# Editing an antibody Fv against a Planctomycetota peptidase-domain protein

The target was a peptidase S24/S26A/S26B/S26C domain-containing protein from Planctomycetota: MAAMKAGVMVPIINKVAAGYPTDFDDLDYPVGIADDYVRCPDLHDGNAFAVRVVGDSMEPKFCEGDIVVFSPAAEVHNGDDCFIRFSMPHETTFKRVFFEEGDKIHLQARNEKYPPKTVDGKRVNGIYRAVIKFEQL

The starting binder was an antibody Fv: VH: EVKLEESGGGLVQPGGSMKLSCVASRFDFKSTEMNWVRQSPEKGLEWVAQINIKNYNYATHYAESVKGRFTISRDDSKSSVYLQMNNLRAEDTGIYYCTGGQYENWGQGTLVTVSA VL: DIVMTQAAPSVPVTPGESVSISCRSSKSLIDDDGENELYWFLQRPGQSPQLLIYRATNRASGVPDRFSGSGSGTAFTLRISRVEAEDVGVYYCMQDLQKPLTFGAGTKLELK

Predicted complex (target, then binder):
Amino acid sequence: MAAMKAGVMVPIINKVAAGYPTDFDDLDYPVGIADDYVRCPDLHDGNAFAVRVVGDSMEPKFCEGDIVVFSPAAEVHNGDDCFIRFSMPHETTFKRVFFEEGDKIHLQARNEKYPPKTVDGKRVNGIYRAVIKFEQL
Amino acid sequence: EVKLEESGGGLVQPGGSMKLSCVASRFDFKSTEMNWVRQSPEKGLEWVAQINIKNYNYATHYAESVKGRFTISRDDSKSSVYLQMNNLRAEDTGIYYCTGGQYENWGQGTLVTVSA
Amino acid sequence: DIVMTQAAPSVPVTPGESVSISCRSSKSLIDDDGENELYWFLQRPGQSPQLLIYRATNRASGVPDRFSGSGSGTAFTLRISRVEAEDVGVYYCMQDLQKPLTFGAGTKLELK
């Protein structure tokens, strides 16, 4: 059996509610700060990470308790579901993204109950496309 | 820790050309606009150029004093930003910094001296 | 272009004292979101600029709480309480409301 690469064990960042990181400064952090892992044998990104979804803003596609894997190496296009890191202040969110004129980024929840928000792109410190979802049953 | 490292500075005659490089590590370079800022005793800190991310077609902006002579570019696969400087003048002399992440991250600078 | 003015070229201070550094802009720095696009930097001797305050009032990560920013529109102040020897250097304000980005001429903090 081929050895599973380190990148196929994807850390889950369990203490981060959608939209607010507490302890993460960088995606290069040691694997030992993760609470748990998921196995992704076909994923070829050693910097991949996962988040447990909190709340309902990305329903119906992403539900609370789902584990979503993000790949920093993946290209981001308009309409992609992305984990976004902001700087100043350091915050995170999980939304659909659209790149707009004037260096703006439009953030859209999939759940229509939530209004969209447009932010200055210079506030973005990282933007990562969702590539795998694990559903809770 | 984020690290930005500039290189390529040195001595050059007026009218000459030079290319500066800045390499980023531990930084989500592809998601961040990058700037060059220079510093001289006569003018202090002076913004030079900016390049945006791929999603904005790498749009560029320049200070009027360098427009048409300087070209900013980036290579996301190498986490690098460049400044091509042509037709250099004495007033271009200074320490050139690259900066990103809403000015939270700065390199150590590279000295450019334009002297006859 | 937006002109950034730091009227004092230098400020002498005794360690342990508090000091304020002023910056004025030729145009209001309030953006479409109601944020003041004003940044404060410290440049220590032989070092690169270090961000202290972003958007007029917010301390950057790792900046001691003795540094605080205030002001809005066209008038801004950086306050340093209980000055320490490591605070020596040149303080710059900068605007990022519009291009070109522009800096003040700097205010040098000197220990007596």

Residues are numbered sequentially along each chain. At the starting site, CDR-H3 and the light chain surrounded target S87, M88 and the basic pair K122 and R123. CDR-H2 met target E75, V76 and the stretch from F99 to K104, while CDR-H1 lay against target G126 and Y128. All structures and outcomes were computed, not measured in experiments.

## Heavy-chain Q102W

With Q102W in CDR-H3, predicted association with the target seemed to hold. Tryptophan lost glutamine's hydrogen bonds to target S87 but packed against S87, M88, K122 and R123, which may have compensated. The starting design was retained.

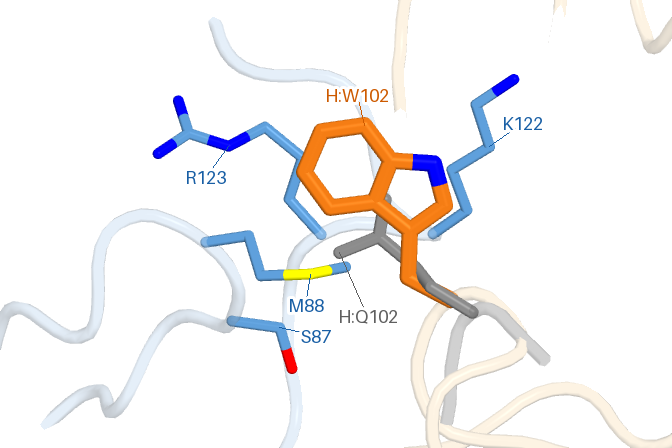
Heavy-chain Q102W is shown with the old side chain in gray, the new one in orange, and target S87, M88, K122 and R123 in blue. Dashes in these pictures mark polar contacts in a single prediction; the discussion ignores those that don't recur across predictions.

## Heavy-chain S31I

The modelled grip of the S31I variant loosened. In CDR-H1, serine had rested on target G126, and isoleucine reached N125 and I127 as well. The wider contact did not explain the decline, and serine stayed.

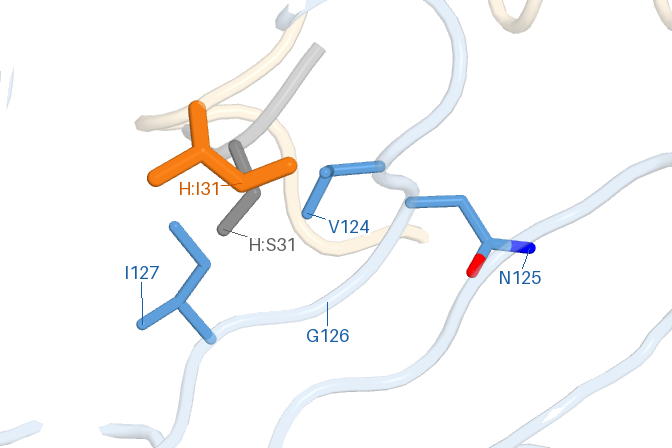
Heavy-chain S31I is shown with target V124 through I127.

## Heavy-chain N55S

Relative to the starting design, N55S lowered predicted affinity and was dropped. This CDR-H2 position still touched target F99 but lost its hydrogen bond to the V76 backbone, probably because serine was too short.

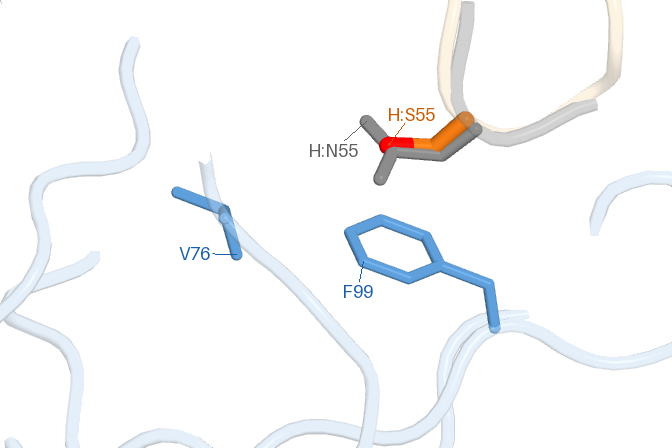
Heavy-chain N55S is shown with target V76 and F99.

## Heavy-chain Q102E

After Q102E, the binder was predicted to hold the target more tightly. Glutamate kept a hydrogen bond to target S87 and the packing against M88 and K122, while giving up the S87 backbone bond and R123 packing. Its negative charge plausibly suited the nearby basic pair, although no salt bridge appeared. This became the best design so far and the basis for further edits.

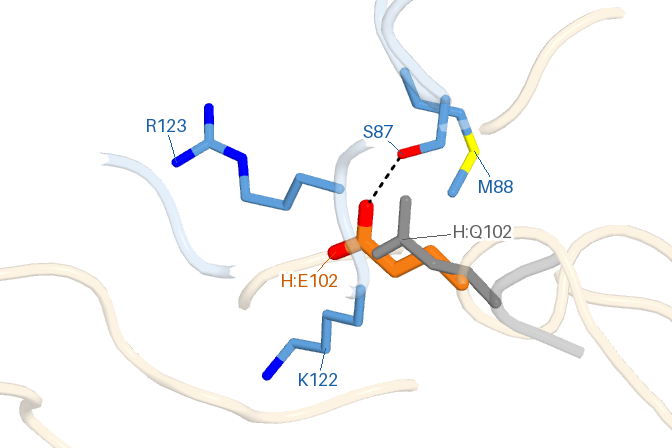
Heavy-chain Q102E is shown with target S87, M88, K122 and R123.

## Light-chain D96Q

Modelling D96Q suggested far poorer binding. The CDR-L3 aspartate had held target K122 through a salt bridge, a backbone hydrogen bond and packing. Neutral glutamine kept only the packing, which pointed to the charge pair as an anchor. Aspartate stayed.

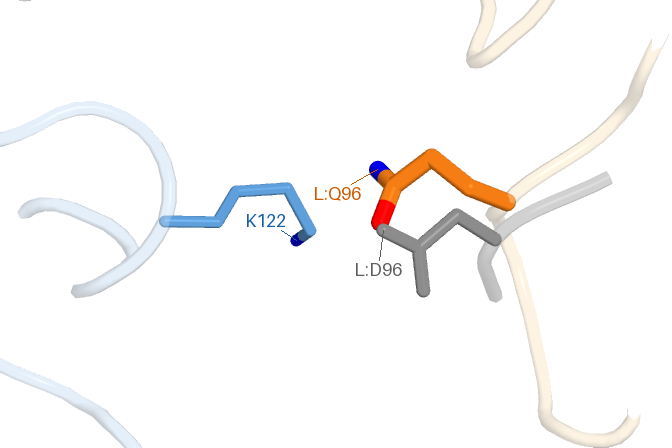
Light-chain D96Q is shown with target K122.

## Light-chain R55H

Introduced into CDR-L2, R55H left predicted affinity about the same and was not kept. Histidine lost arginine's hydrogen bond to the target M88 backbone and only grazed R123. It also removed a positive charge beside that target arginine, so loss and relief may have cancelled.

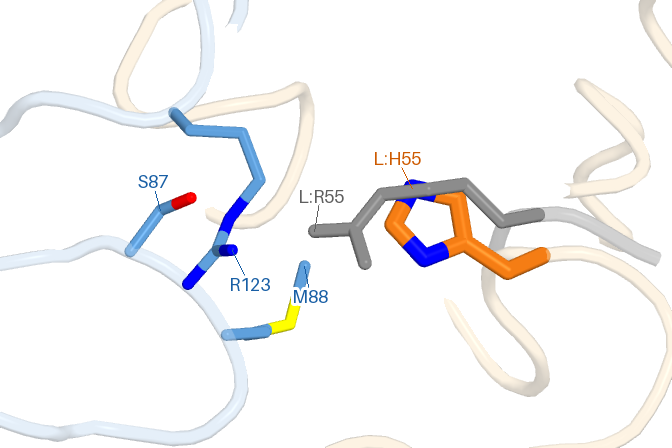
Light-chain R55H is shown with target S87, M88 and R123.

## Light-chain Y39D

With Y39D in CDR-L1, modelled association seemed to deteriorate. Tyrosine had only brushed target K122, and aspartate made no lasting contact, so the contacts explained little. The ring, which was retained, may have supported neighbouring binder loops.

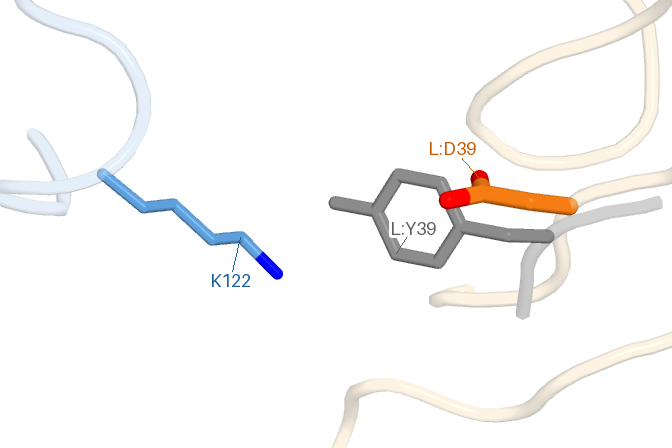
Light-chain Y39D is shown with target K122.

## Heavy-chain E102L

The predicted grip of the E102L variant loosened. Leucine packed against target M88, K122 and R123, and its backbone hydrogen-bonded to that of K122. These contacts apparently could not replace glutamate's charge and its bond to target S87, so glutamate stayed.

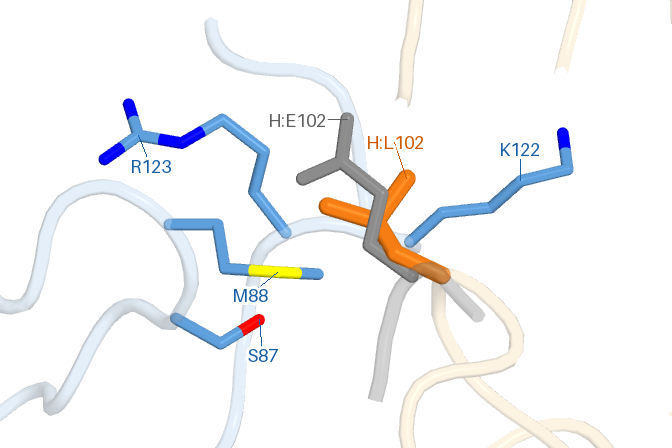
Heavy-chain E102L is shown with target S87, M88, K122 and R123.

## Heavy-chain G101P

Against the best design so far, G101P kept computed affinity at baseline. The CDR-H3 glycine had skimmed target S87, M88, K122 and N125, whereas proline settled against N125. The more rigid residue seemed tolerated but was not adopted.

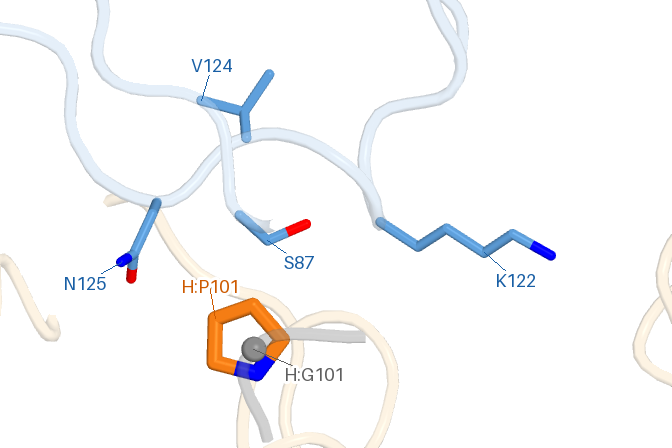
Heavy-chain G101P is shown with target S87, K122, V124 and N125.

## Light-chain K99N

After K99N in CDR-L3, the binder was expected to hold on more loosely than the best design so far. Neither residue contacted the target consistently in this comparison, leaving the decline unexplained. Lysine stayed.

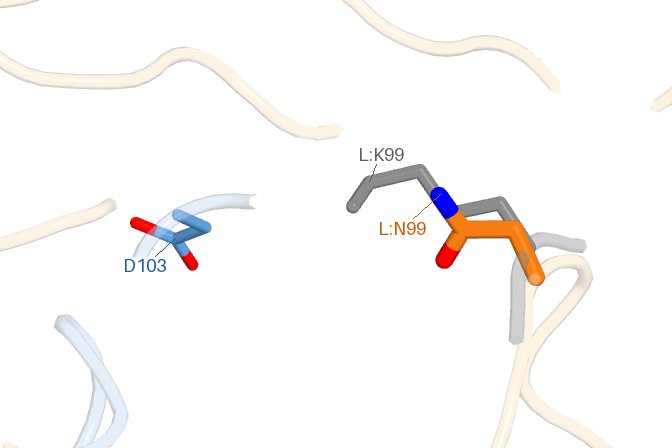
Light-chain K99N is shown with target D103.

## Heavy-chain Y103S

Modelling Y103S suggested essentially unchanged binding. The CDR-H3 tyrosine had made only glancing contact with target K122, so serine, which made no stable contact, probably had little to lose. The edit was set aside.

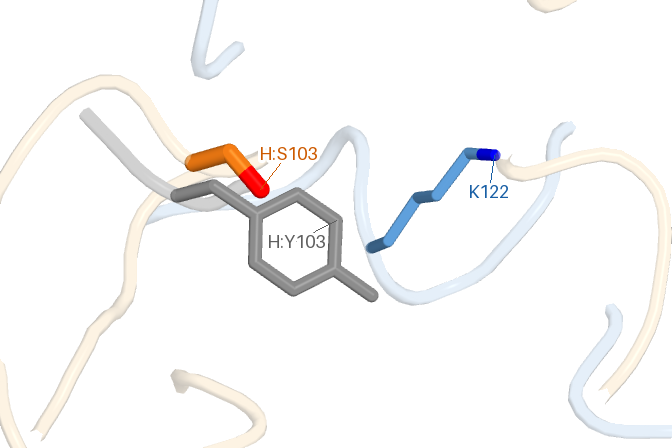
Heavy-chain Y103S is shown with target K122.

## Light-chain K99E

Placed in CDR-L3, K99E conserved predicted affinity and was not kept. Glutamate also found no steady partner on the target. Since charge reversal was tolerated, loss of positive charge alone was unlikely to explain the asparagine result.

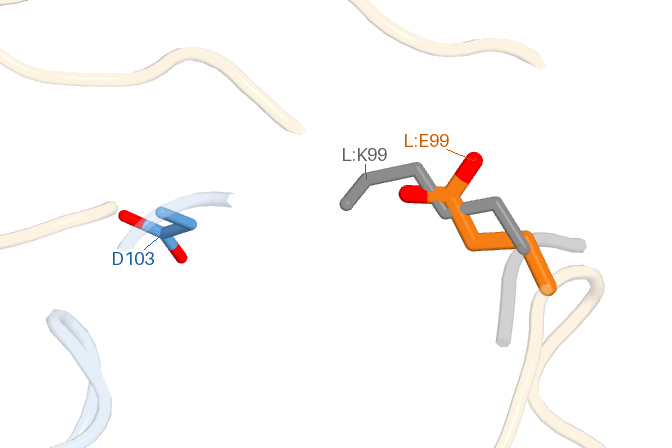
Light-chain K99E is shown with target D103.

## Heavy-chain T32S

With T32S in CDR-H1, computed association seemed to hold. Threonine's faint contacts with target V124 and N125 disappeared, suggesting that they had contributed little. The edit was not carried forward.

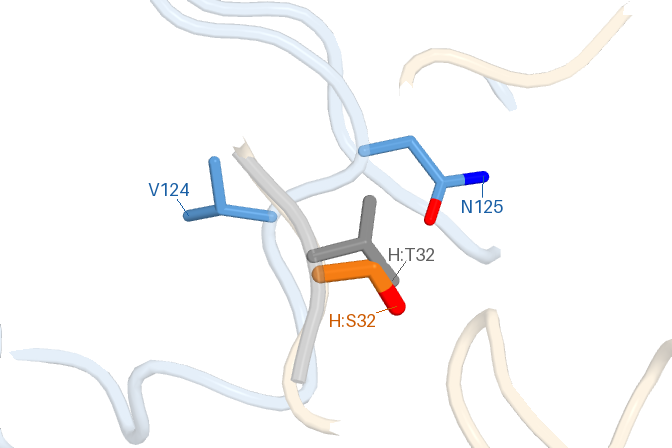
Heavy-chain T32S is shown with target V124 and N125.

## Heavy-chain Y103F

The modelled grip of the Y103F variant neither tightened nor loosened. Like serine, phenylalanine lost the marginal contact with target K122, again implying a minor role for this side chain. Tyrosine stayed.

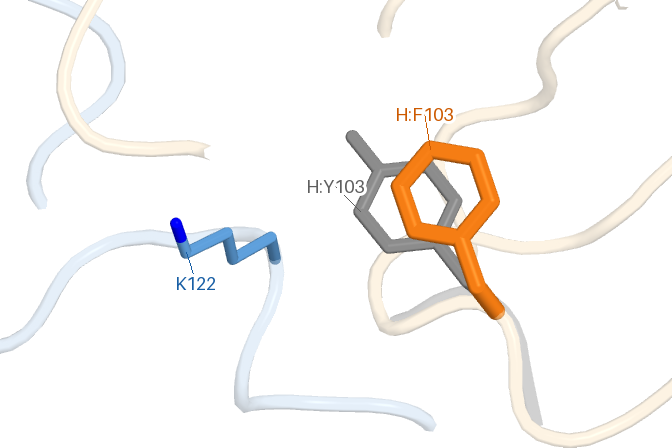
Heavy-chain Y103F is shown with target K122.

## Heavy-chain T32I

Compared with the best design so far, T32I kept predicted affinity level and was not adopted. Isoleucine packed against target N125, which threonine had merely grazed. Meanwhile, heavy-chain E33 lost its packing against target K122, as did heavy-chain E102 against target M88, possibly offsetting the gain.

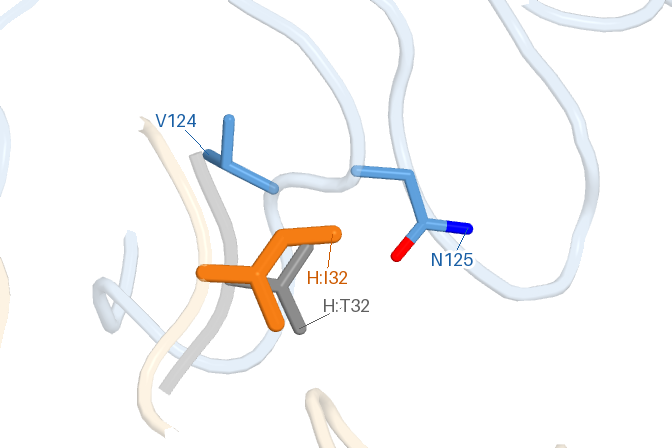
Heavy-chain T32I is shown with target V124 and N125.

## Heavy-chain Y56F

After Y56F in CDR-H2, the binder was predicted to hold on more tightly than the best design so far. Tyrosine had packed against target F99, E100 and D103 and hydrogen-bonded to the E100 and K104 backbones. Phenylalanine gave up those bonds and lay against target F99, D103, K104 and I105. Without the hydroxyl, the ring may have fitted this partly hydrophobic patch better. A close approach between the like charges of heavy-chain E33 and target D103 also disappeared. The edit was carried forward alongside Q102E.

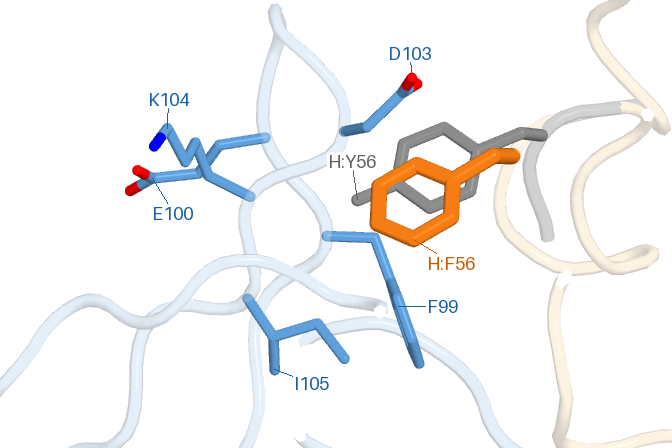
Heavy-chain Y56F is shown with target F99, E100, D103, K104 and I105.

## Heavy-chain D28P

Modelling D28P in CDR-H1 suggested little change in binding. Aspartate's hydrogen bond and packing with target Y128 gave way to proline resting on target N125, whose backbone gained a hydrogen bond with heavy-chain S31. The trade appeared even, and aspartate stayed.

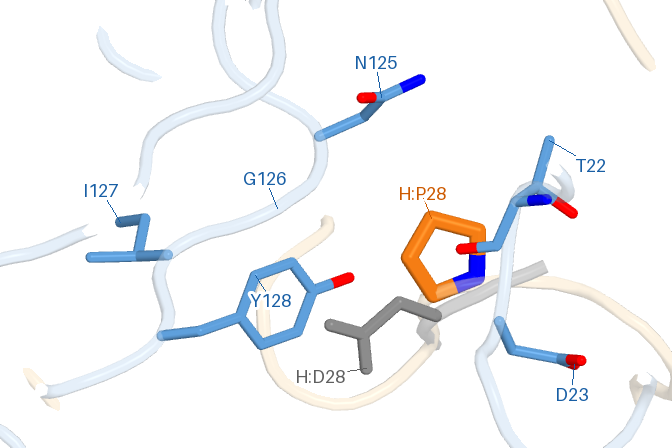
Heavy-chain D28P is shown with target T22, D23 and N125 through Y128.

## The final design

The best design overall combined heavy-chain Q102E and Y56F: VH: EVKLEESGGGLVQPGGSMKLSCVASRFDFKSTEMNWVRQSPEKGLEWVAQINIKNFNYATHYAESVKGRFTISRDDSKSSVYLQMNNLRAEDTGIYYCTGGEYENWGQGTLVTVSA VL: DIVMTQAAPSVPVTPGESVSISCRSSKSLIDDDGENELYWFLQRPGQSPQLLIYRATNRASGVPDRFSGSGSGTAFTLRISRVEAEDVGVYYCMQDLQKPLTFGAGTKLELK

It was predicted to bind far better than the starting design, and its interface was modelled with confidence.

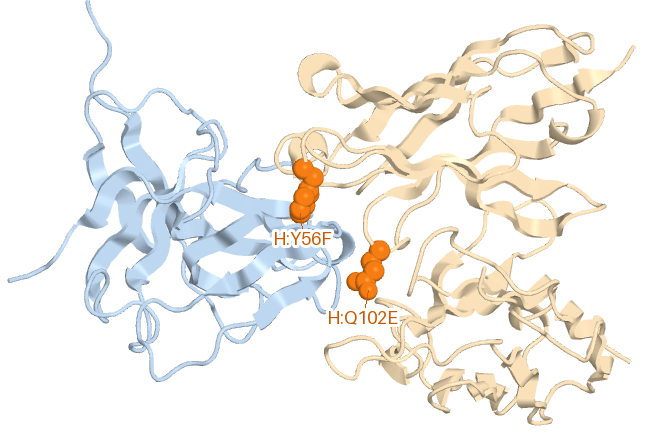
The final complex is shown with the target in pale blue, the binder in pale orange, and heavy-chain F56 and E102 as orange spheres.

## What this target wants from a binder

The predictions favored well-placed acidic side chains around target K122 and R123. Light-chain D96 was the clearest case, and glutamate did better than glutamine or leucine at heavy-chain position 102. Light-chain D31 and E37 also formed salt bridges to this patch in the final model, though neither was edited.

Near target F99, the predictions favored phenylalanine over tyrosine at heavy-chain position 56, next to an asparagine at position 55 that could reach the target V76 backbone. Heavy-chain positions 28, 32, 101 and 103 and light-chain position 55 tolerated the substitutions tried, without gain.

The predictions argued against neutralizing light-chain D96, shortening heavy-chain N55, or placing isoleucine at heavy-chain position 31 or leucine at 102, despite their added packing. Light-chain Y39D and K99N were also disfavored, so a residue with little apparent target contact was not necessarily free to change.